A phenylalanine in a surface loop, with tyrosines close by, marked the binding site on Regulation of enolase protein 1, a Hyphomicrobiales member of the concanavalin A-like superfamily. The binder was a helical miniprotein of 74 residues. All structures and effects on binding described here were computed, not measured, and may be mistaken.

Target sequence: MTIDLHGLEEAEWLNEPPFWQRTPAGLVLETGERTDFWRGTYYGFDHRDGHFLGASVTDDFCATVTFEADYSVLYDQAGLMLRRDDETWVKAGIELTDGAAHFSVVVTRGGRSDWSAVRVPAVAGPQSIRLTRVRDAVLVHFLAAPGQWRFLRLADFSTDGALRVGPMACSPQRAGLKVRFLSFVLTPPAADPLHDPAGEGGVTA

Starting binder sequence: GKLRISDFSPEPLAYLVYMLAQKPESASDETKDLLRDVLKEPSLKEAIKTALEKQKNEEVDIDEIYDKLREALQ

Predicted structure:
């Protein structure tokens, strides 16, 4: 059985991991030593060495990733990233902090990062994140239960220039975080990307 | 701005100590100055060790990390 990595056929690494492989089960990787994406805010550090496998996008899109990782050290993280350059990007996924996994979004504009985090619900197993680029905005949802996408973030992403989107992983305090990307799918945005990001047409009252 | 030890609990200080000891080129001058002040407060060392061991989920050689930090801040 083959796991779908649709849209990554021509993708290229930013900061290639020391180990990665495409397999029938998906994309697997192990992170390099002390890798992250963060620009300045709060800590006064500037990290540009996280791992990102980016596919070019020229139109609005919806990227959906399903993944799992062996999180164990502060700030171990995996998910996806939308990037123009070192000054303008979004990463979204799971990040280990306060001893627990959190859904995490970092938006960087003008070379300055912010951070939103919410604790992962008690459901175990792989996690799914959806990032939709539409007009001047980025929307992030996470899969709270089968068929139930929950809104996490809407951010201004009014920028021009070439964009790339794809799987992302970092381990700021160690090497060797093992990450498995089970699926990655690029589609057009749903008609109502804020309230129906999967485009499944919810039942209304 | 200026960063002061009193602005932080041991947990963020431990993160900064480790990261700067390992990756000094990533730190701002303000963060380097903060960590110079941390080195002047030897009473913080045990709290920083405890925090870092929790963050990394393993025992650490705090003396080695502090030696690397001193070297990085020269």
């Amino acid at each position: 059985m083959t796991i779908d990595l649709h849209g990554l056929e021509e993708a290229e690494w930013l900061n290639e991991p020391p180990f990665w492989q495409r397999t029938p089960a998906g994309l697997v990787l192990e992170t390099g030593e002390r890798t992250d994406f963060w620009r300045g805010t709060y800590y006064g550090f500037d990290h540009r060495d996280g791992h990102f496998l980016g596919a070019s996008v020229t139109d609005d899109f919806c990227a959906t990733v399903t993944f799992e990782a062996d999180y164990s050290v502060l700030y171990d993280q995996a998910g996806l990233m939308l990037r123009r350059d070192d000054e303008t990007w979004v990463k979204a996924g799971i990040e280990l902090t306060d001893g627990a996994a959190h859904f995490s979004v970092v938006v960087t504009r003008g070379g300055r990062s912010d951070w939103s985090a919410v604790r992962v619900p008690a459901v175990a197993g792989p996690q799914s994140i959806r990032l939709t680029r539409v007009r001047d905005a980025v929307l992030v949802h996470f899969l709270a239960a089968p068929g139930q996408w929950r809104f996490l973030r809407l951010a201004d992403f009014s920028t021009d220039g070439a964009l790339r989107v794809g799987p992302m992983a970092c381990s700021p305090q160690r090497a060797g975080l093992k990450v498995r990307f089970l699926s990655f799918v690029l589609t057009p945005p749903a008609a109502d990307p804020l309230h129906d990001p999967a485009g499944e047409g919810g039942v209304t009252a | 701005g200026k960063l002061r030890i009193s602005d932080f609990s041991p947990e963020p200080l431990a993160y900064l100590v480790y990261m700067l000891a390992q990756k000094p080129e990533s730190a701002s001058d303000e963060t380097k100055d903060l960590l110079r002040d941390v080195l002047k407060e030897p009473s913080l060392k045990e709290a920083i060790k405890t925090a870092l061991e929790k963050q990394k989920n393993e025992e650490v050689d705090i003396d080695e990390i502090y030696d690397k930090l001193r070297e990085a801040l020269q």

That phenylalanine, target F45, lay against binder residues L16 and M19 from helix 1 and S26 and A27 from the loop after it. Binder S26 and S28 formed backbone-to-backbone hydrogen bonds with target D46 and G44, and T31 in helix 2 bonded to the backbone of target Y43. Binder Y15 rested among target Y43, Y75 and Q173, while Q55 and K56 in helix 3 reached the patch formed by target L74 and Q173. In the charged part of the site, binder Y18 and Q22 leaned on target R34, and binder K23 bonded to the R34 backbone and to H47 while forming a salt bridge with D49.

The first swap, L16I in helix 1, was predicted to be helpful. Leucine had sat against target Y43 and F45, and isoleucine kept the same partners, although binder S26 lost its packing against F45. The side chains are equal in size, but isoleucine branches closer to the backbone, so it may have fitted the aromatic rings more snugly. The contacts alone did not explain the gain. This variant became the working design.

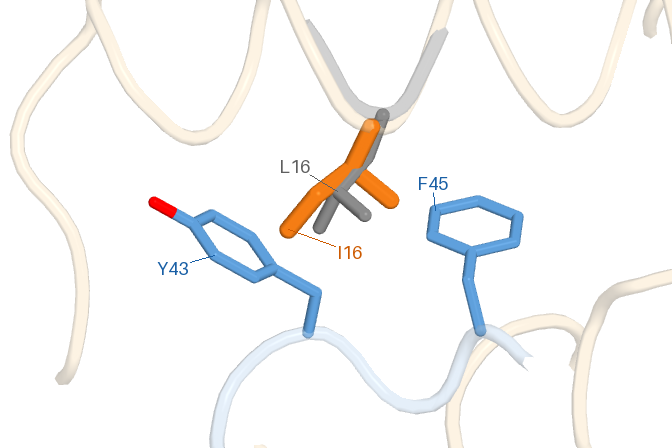
L16I beside target Y43 and F45, with the old side chain in gray, the new one in orange and the target's residues in blue. Only one of the repeated predictions is pictured each time, with dashes for its possible hydrogen bonds; a bond that most other predictions lack is treated as absent in the text.

K56R, in helix 3, left predicted affinity about where it was. Arginine made the same hydrogen bond to the backbone of target Q173 that lysine had made. Both side chains are long, flexible and positively charged, which probably let one stand in for the other. The working design kept its lysine.

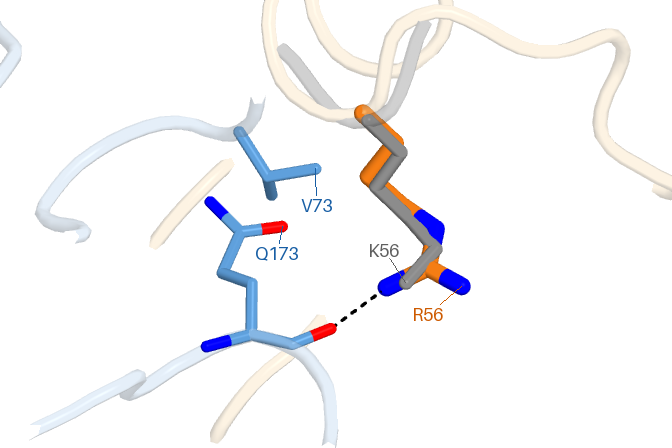
The K56R swap with target V73 and Q173.

With Q55L, also in helix 3, predicted affinity was far lower. Glutamine had lain against target L74, paired its backbone with that residue's backbone, and hydrogen-bonded to target Q173. The leucine design could not be placed reliably on the target, so its contacts were unknown. Leucine could in principle preserve backbone pairing and nonpolar contact, but its side chain cannot form hydrogen bonds, which suggests that the glutamine amide mattered. Q55 stayed.

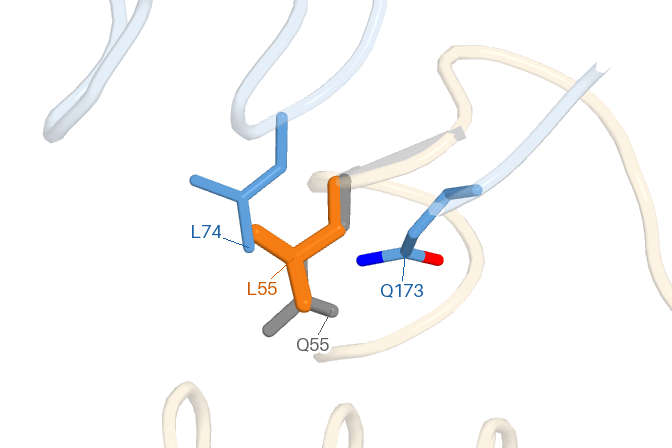
Q55L laid onto the earlier design's pose, next to target L74 and Q173.

A27S, in the loop after helix 1, was predicted to be very harmful. The alanine methyl group had touched target F45, and with serine there no dependable binding arrangement emerged. Serine adds only a hydroxyl, but burying one against a nonpolar ring without a good hydrogen-bond partner is costly. It may also have disturbed the flanking binder residues, whose backbones bonded to the target loop. The swap was dropped.

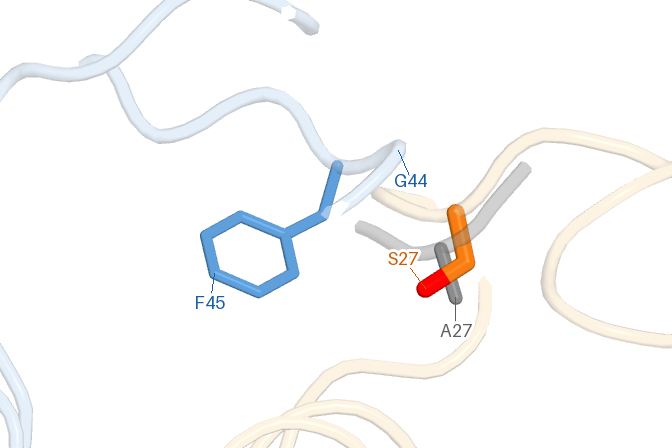
Position 27 of the binder, showing A27S near target G44 and F45.

Predicted affinity fell sharply with K56Y. Lysine had reached the backbone of target Q173, whereas the position of the whole tyrosine design on the target was uncertain. Tyrosine can donate a hydrogen bond too, but from the end of a broad, rigid ring, and that shape may have been hard to accommodate where a flexible chain had fitted. The working design was unchanged.

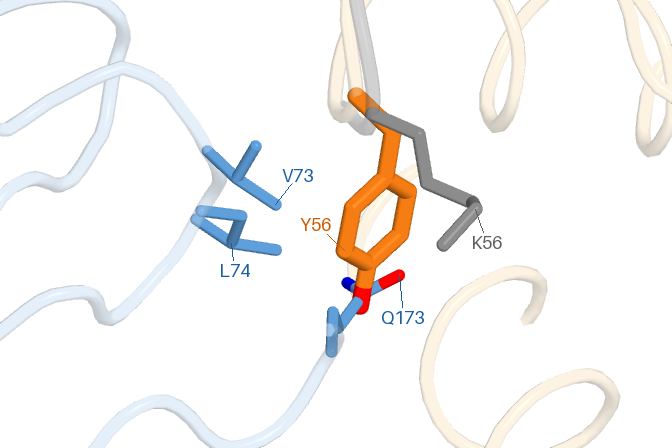
K56Y superimposed on the earlier design's pose, with target V73, L74 and Q173.

K56H, at the same position, was predicted to be strongly harmful. No trustworthy complex was obtained, so there was no telling whether histidine could take over lysine's bond to the target Q173 backbone. Histidine is shorter than lysine and mostly uncharged. Its resemblance to tyrosine in outcome pointed to a poor fit for rings here, though these designs could not separate shape from charge. Lysine was again retained.

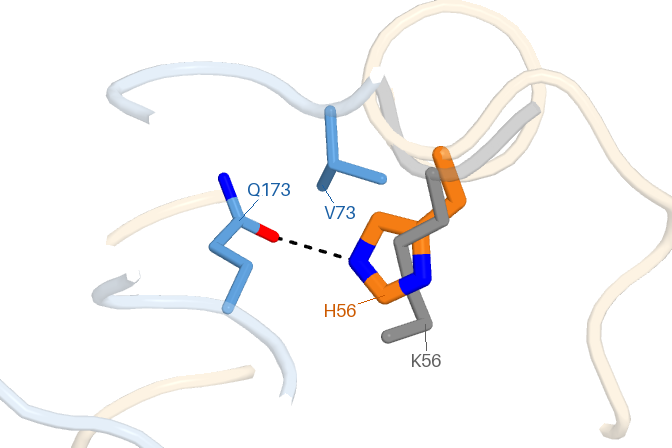
A close view of K56H and target V73 and Q173.

The loop swap S26N lowered predicted affinity. Serine had made a backbone-to-backbone hydrogen bond with target D46. Asparagine kept it, added another bond to the D46 backbone and pressed against that residue. Meanwhile, binder K23 lost both its hydrogen bond and its packing with target H47. The local gains may have been outweighed by that loss nearby, a reason to inspect a swap's neighbours as well as the swapped residue. Serine remained in place.

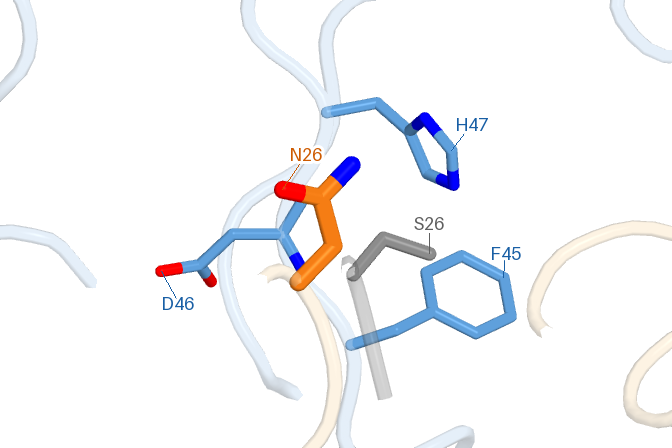
S26N alongside target F45, D46 and H47.

The design carrying Y15N in helix 1 had much lower predicted affinity. Tyrosine had spanned target Y43, Y75 and Q173, residues far apart in sequence that meet at the site. With asparagine, the binder had no well-defined placement. A short polar amide offers little of the surface of an aromatic ring, so the swap probably removed a bridge between these parts of the target. It was not carried forward.

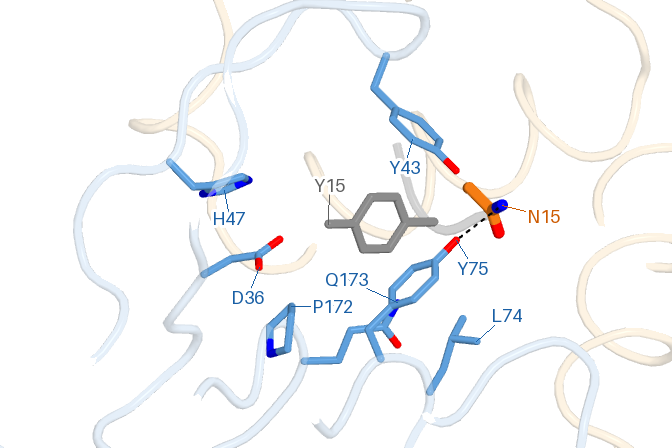
Y15N among target D36, Y43, H47, L74, Y75, P172 and Q173.

F8M, in the loop before helix 1, was predicted to do considerable harm. In the working design, the phenylalanine rested on target Y42, but the methionine design gave no complex reliable enough to read contacts from. Methionine is also hydrophobic and fairly large, so those properties were apparently not enough. The flat, rigid ring may have been needed to meet Y42 or to hold the binder's own loop in shape. F8 was kept.

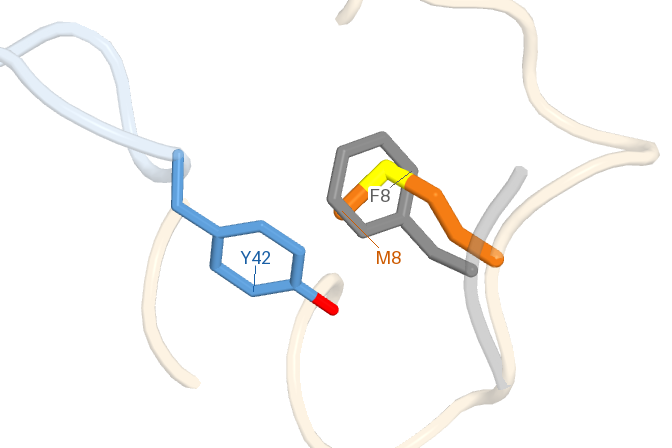
The F8M swap facing target Y42.

Predicted affinity was lower with Q22K in helix 1. Lysine lay against target R34 as glutamine had, but brought a positive charge close to the arginine's own. Elsewhere, binder Y18 gained a hydrogen bond to the backbone of target Q173, binder F8 lost contact with target Y42, and binder K23 lost its hydrogen bond to target H47. Repulsion between like charges was a plausible cause, perhaps compounded by those losses. The swap was set aside.

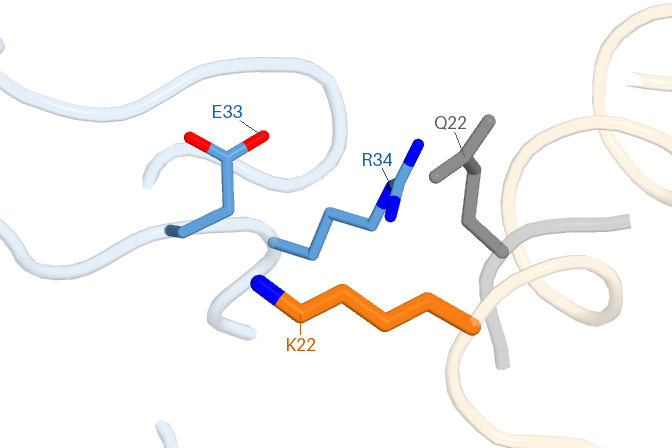
Q22K shown with target E33 and R34.

I16E was predicted to be severely harmful. Isoleucine had covered target Y43 and F45 from helix 1, and glutamate left the binding geometry unresolved. A carboxylate in that spot would have to give up water to lie against aromatic rings, which offer little in return. Together with the leucine and isoleucine designs, this suggested that position 16 needed a nonpolar side chain. The working design kept I16.

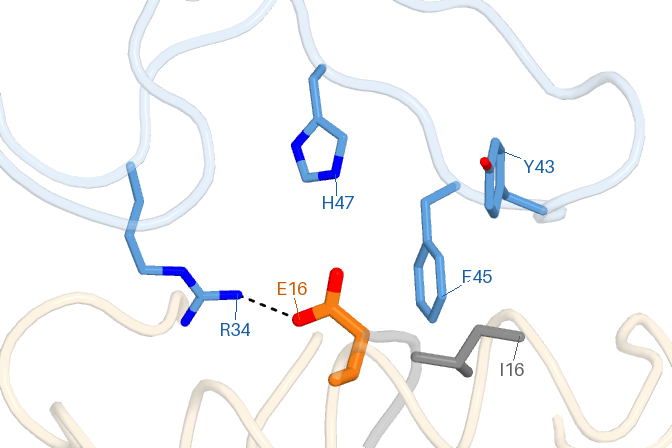
I16E surrounded by target R34, Y43, F45 and H47.

L20A, one helical turn further along, raised predicted affinity. Leucine had been in contact with target F45 in the working design, and the much smaller alanine still reached it. Since no contact was gained or lost, the reason was not evident. One possibility is that leucine crowded the ring, while a methyl group let it settle among the surrounding binder residues. The working design now carried L16I/L20A.

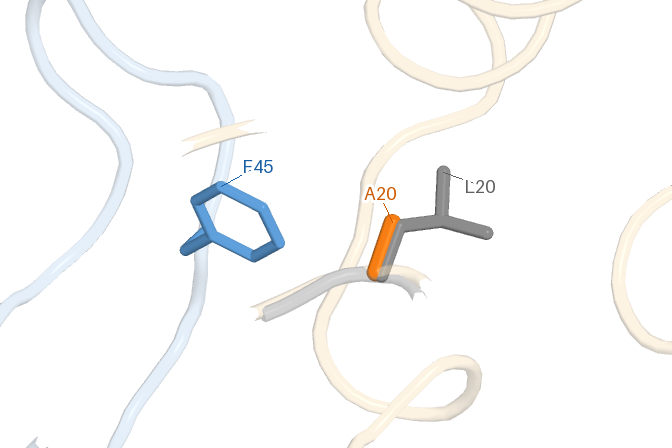
The L20A swap next to target F45.

On that background, K56L was predicted to be harmless but of no clear benefit. Lysine had both touched target Q173 and bonded to its backbone, and leucine kept only the packing. Binder T31 gained a hydrogen bond to the backbone of target G44, while binder Y18 no longer lay against target R34. Neither the charge nor the hydrogen bond at position 56 therefore seemed essential, which made ring shape the likelier trouble with tyrosine and histidine. K56 stayed in the working design.

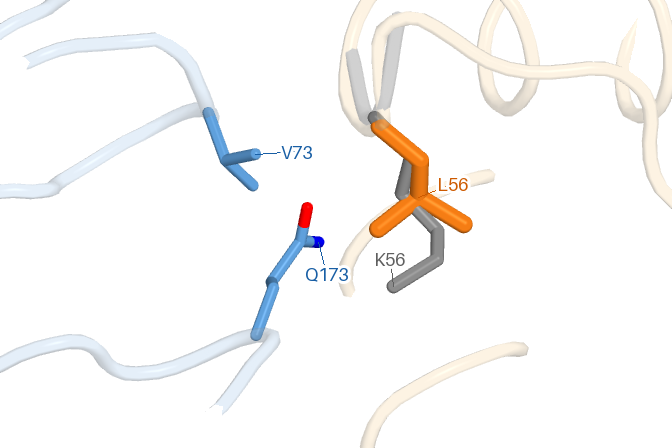
K56L in the vicinity of target V73 and Q173.

Q22Y gave higher predicted affinity. Tyrosine took over glutamine's contact with target R34, and new packing appeared between binder M19 and target P172 and between binder K23 and R34. An aromatic face can interact favorably with arginine's flat, positively charged end. That reading fitted the order at this position, with tyrosine above neutral glutamine and positive lysine below it, though the added contacts nearby may also have contributed. The swap joined the working design.

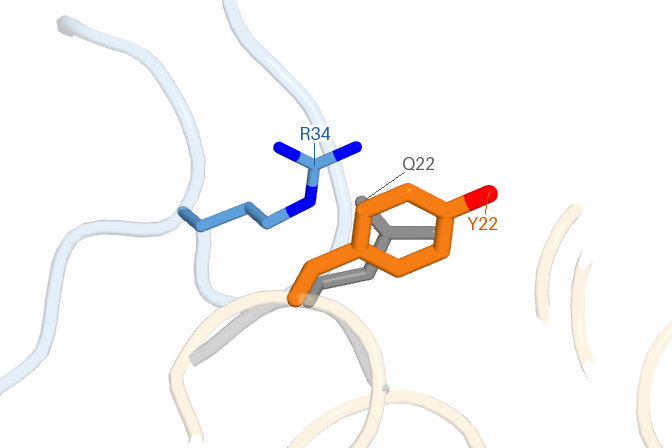
Binder position 22, showing Q22Y and target R34.

Y18D, in helix 1, made little difference to predicted affinity. Tyrosine had lain against target R34 and Q173, hydrogen-bonding to the former and to the backbone of the latter. Aspartate instead formed a salt bridge with R34 and a hydrogen bond to Q173. Binder M19 gained contact with target H47, but binder K56 came near the like charge of R34, K23 lost its packing on R34, and Q55 lost its bond to Q173. The new charge pair seemed roughly to offset what was given up, and Y18 was retained.

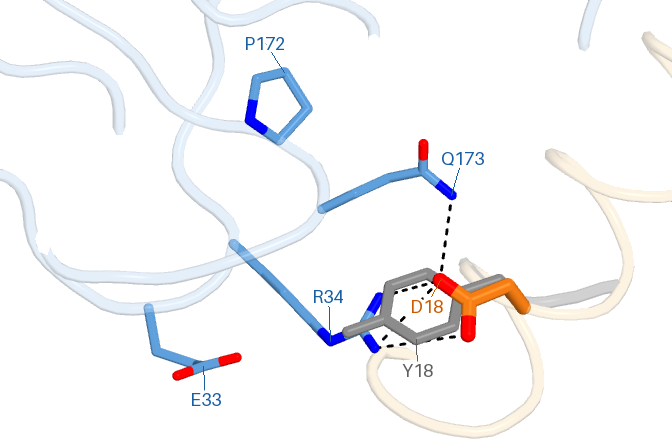
Y18D with target E33, R34, P172 and Q173.

With L52S in helix 3, predicted affinity dropped a long way. Leucine had only grazed target Q173, and serine made no consistent contact with the target. Binder Y15 gained a hydrogen bond to target H47 but lost its contact with target L74, and the packing of binder M19 on P172 and K23 on R34 also disappeared. So slight a direct contact hardly accounted for the fall. More likely, leucine supported the binder's own fold and so helped position helix 1. The swap was discarded.

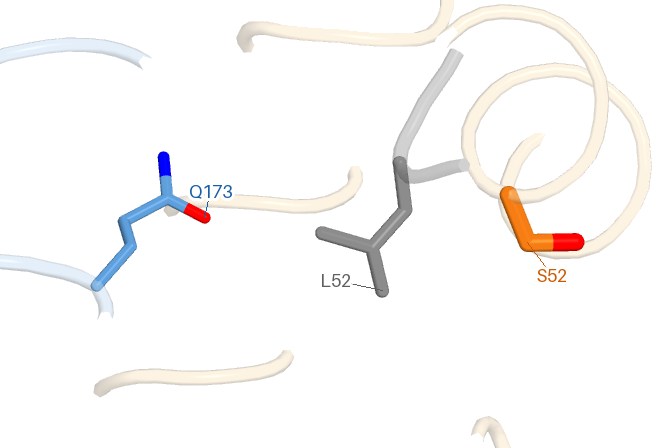
The L52S swap and target Q173.

The best design overall was L16I/L20A/Q22Y, with a confidently modelled interface and far higher predicted affinity than the start.

Final binder sequence: GKLRISDFSPEPLAYIVYMAAYKPESASDETKDLLRDVLKEPSLKEAIKTALEKQKNEEVDIDEIYDKLREALQ

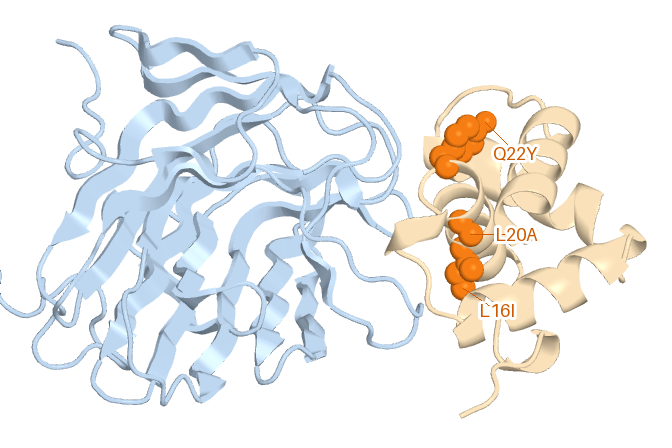
The whole final complex, with the target in pale blue, the binder in pale orange and the side chains that differ from the start as orange spheres.

Against this target, the predictions favored a closely fitted nonpolar surface around target Y43 and F45, with isoleucine at binder position 16 and alanine at 20 and 27. They favored aromatic rings at binder F8, facing target Y42, and at Y15, bridging the site. Near target R34, tyrosine did best of the residues tried at binder position 22, while either tyrosine or aspartate served at 18. In helix 3, they favored glutamine at 55 for target L74 and Q173, leucine at 52 as a probable structural support, and lysine, arginine or leucine at 56. The best design also kept binder K23 against target H47 and D49, and the backbone bonds from S26 and S28 to target D46 and G44, although K23 and S28 were never swapped. The changes the predictions argued against were polarity or charge at 16 and 27, loss of the rings at 8 and 15, positive charge at 22, asparagine at 26, serine at 52, leucine at 55 and an aromatic ring at 56.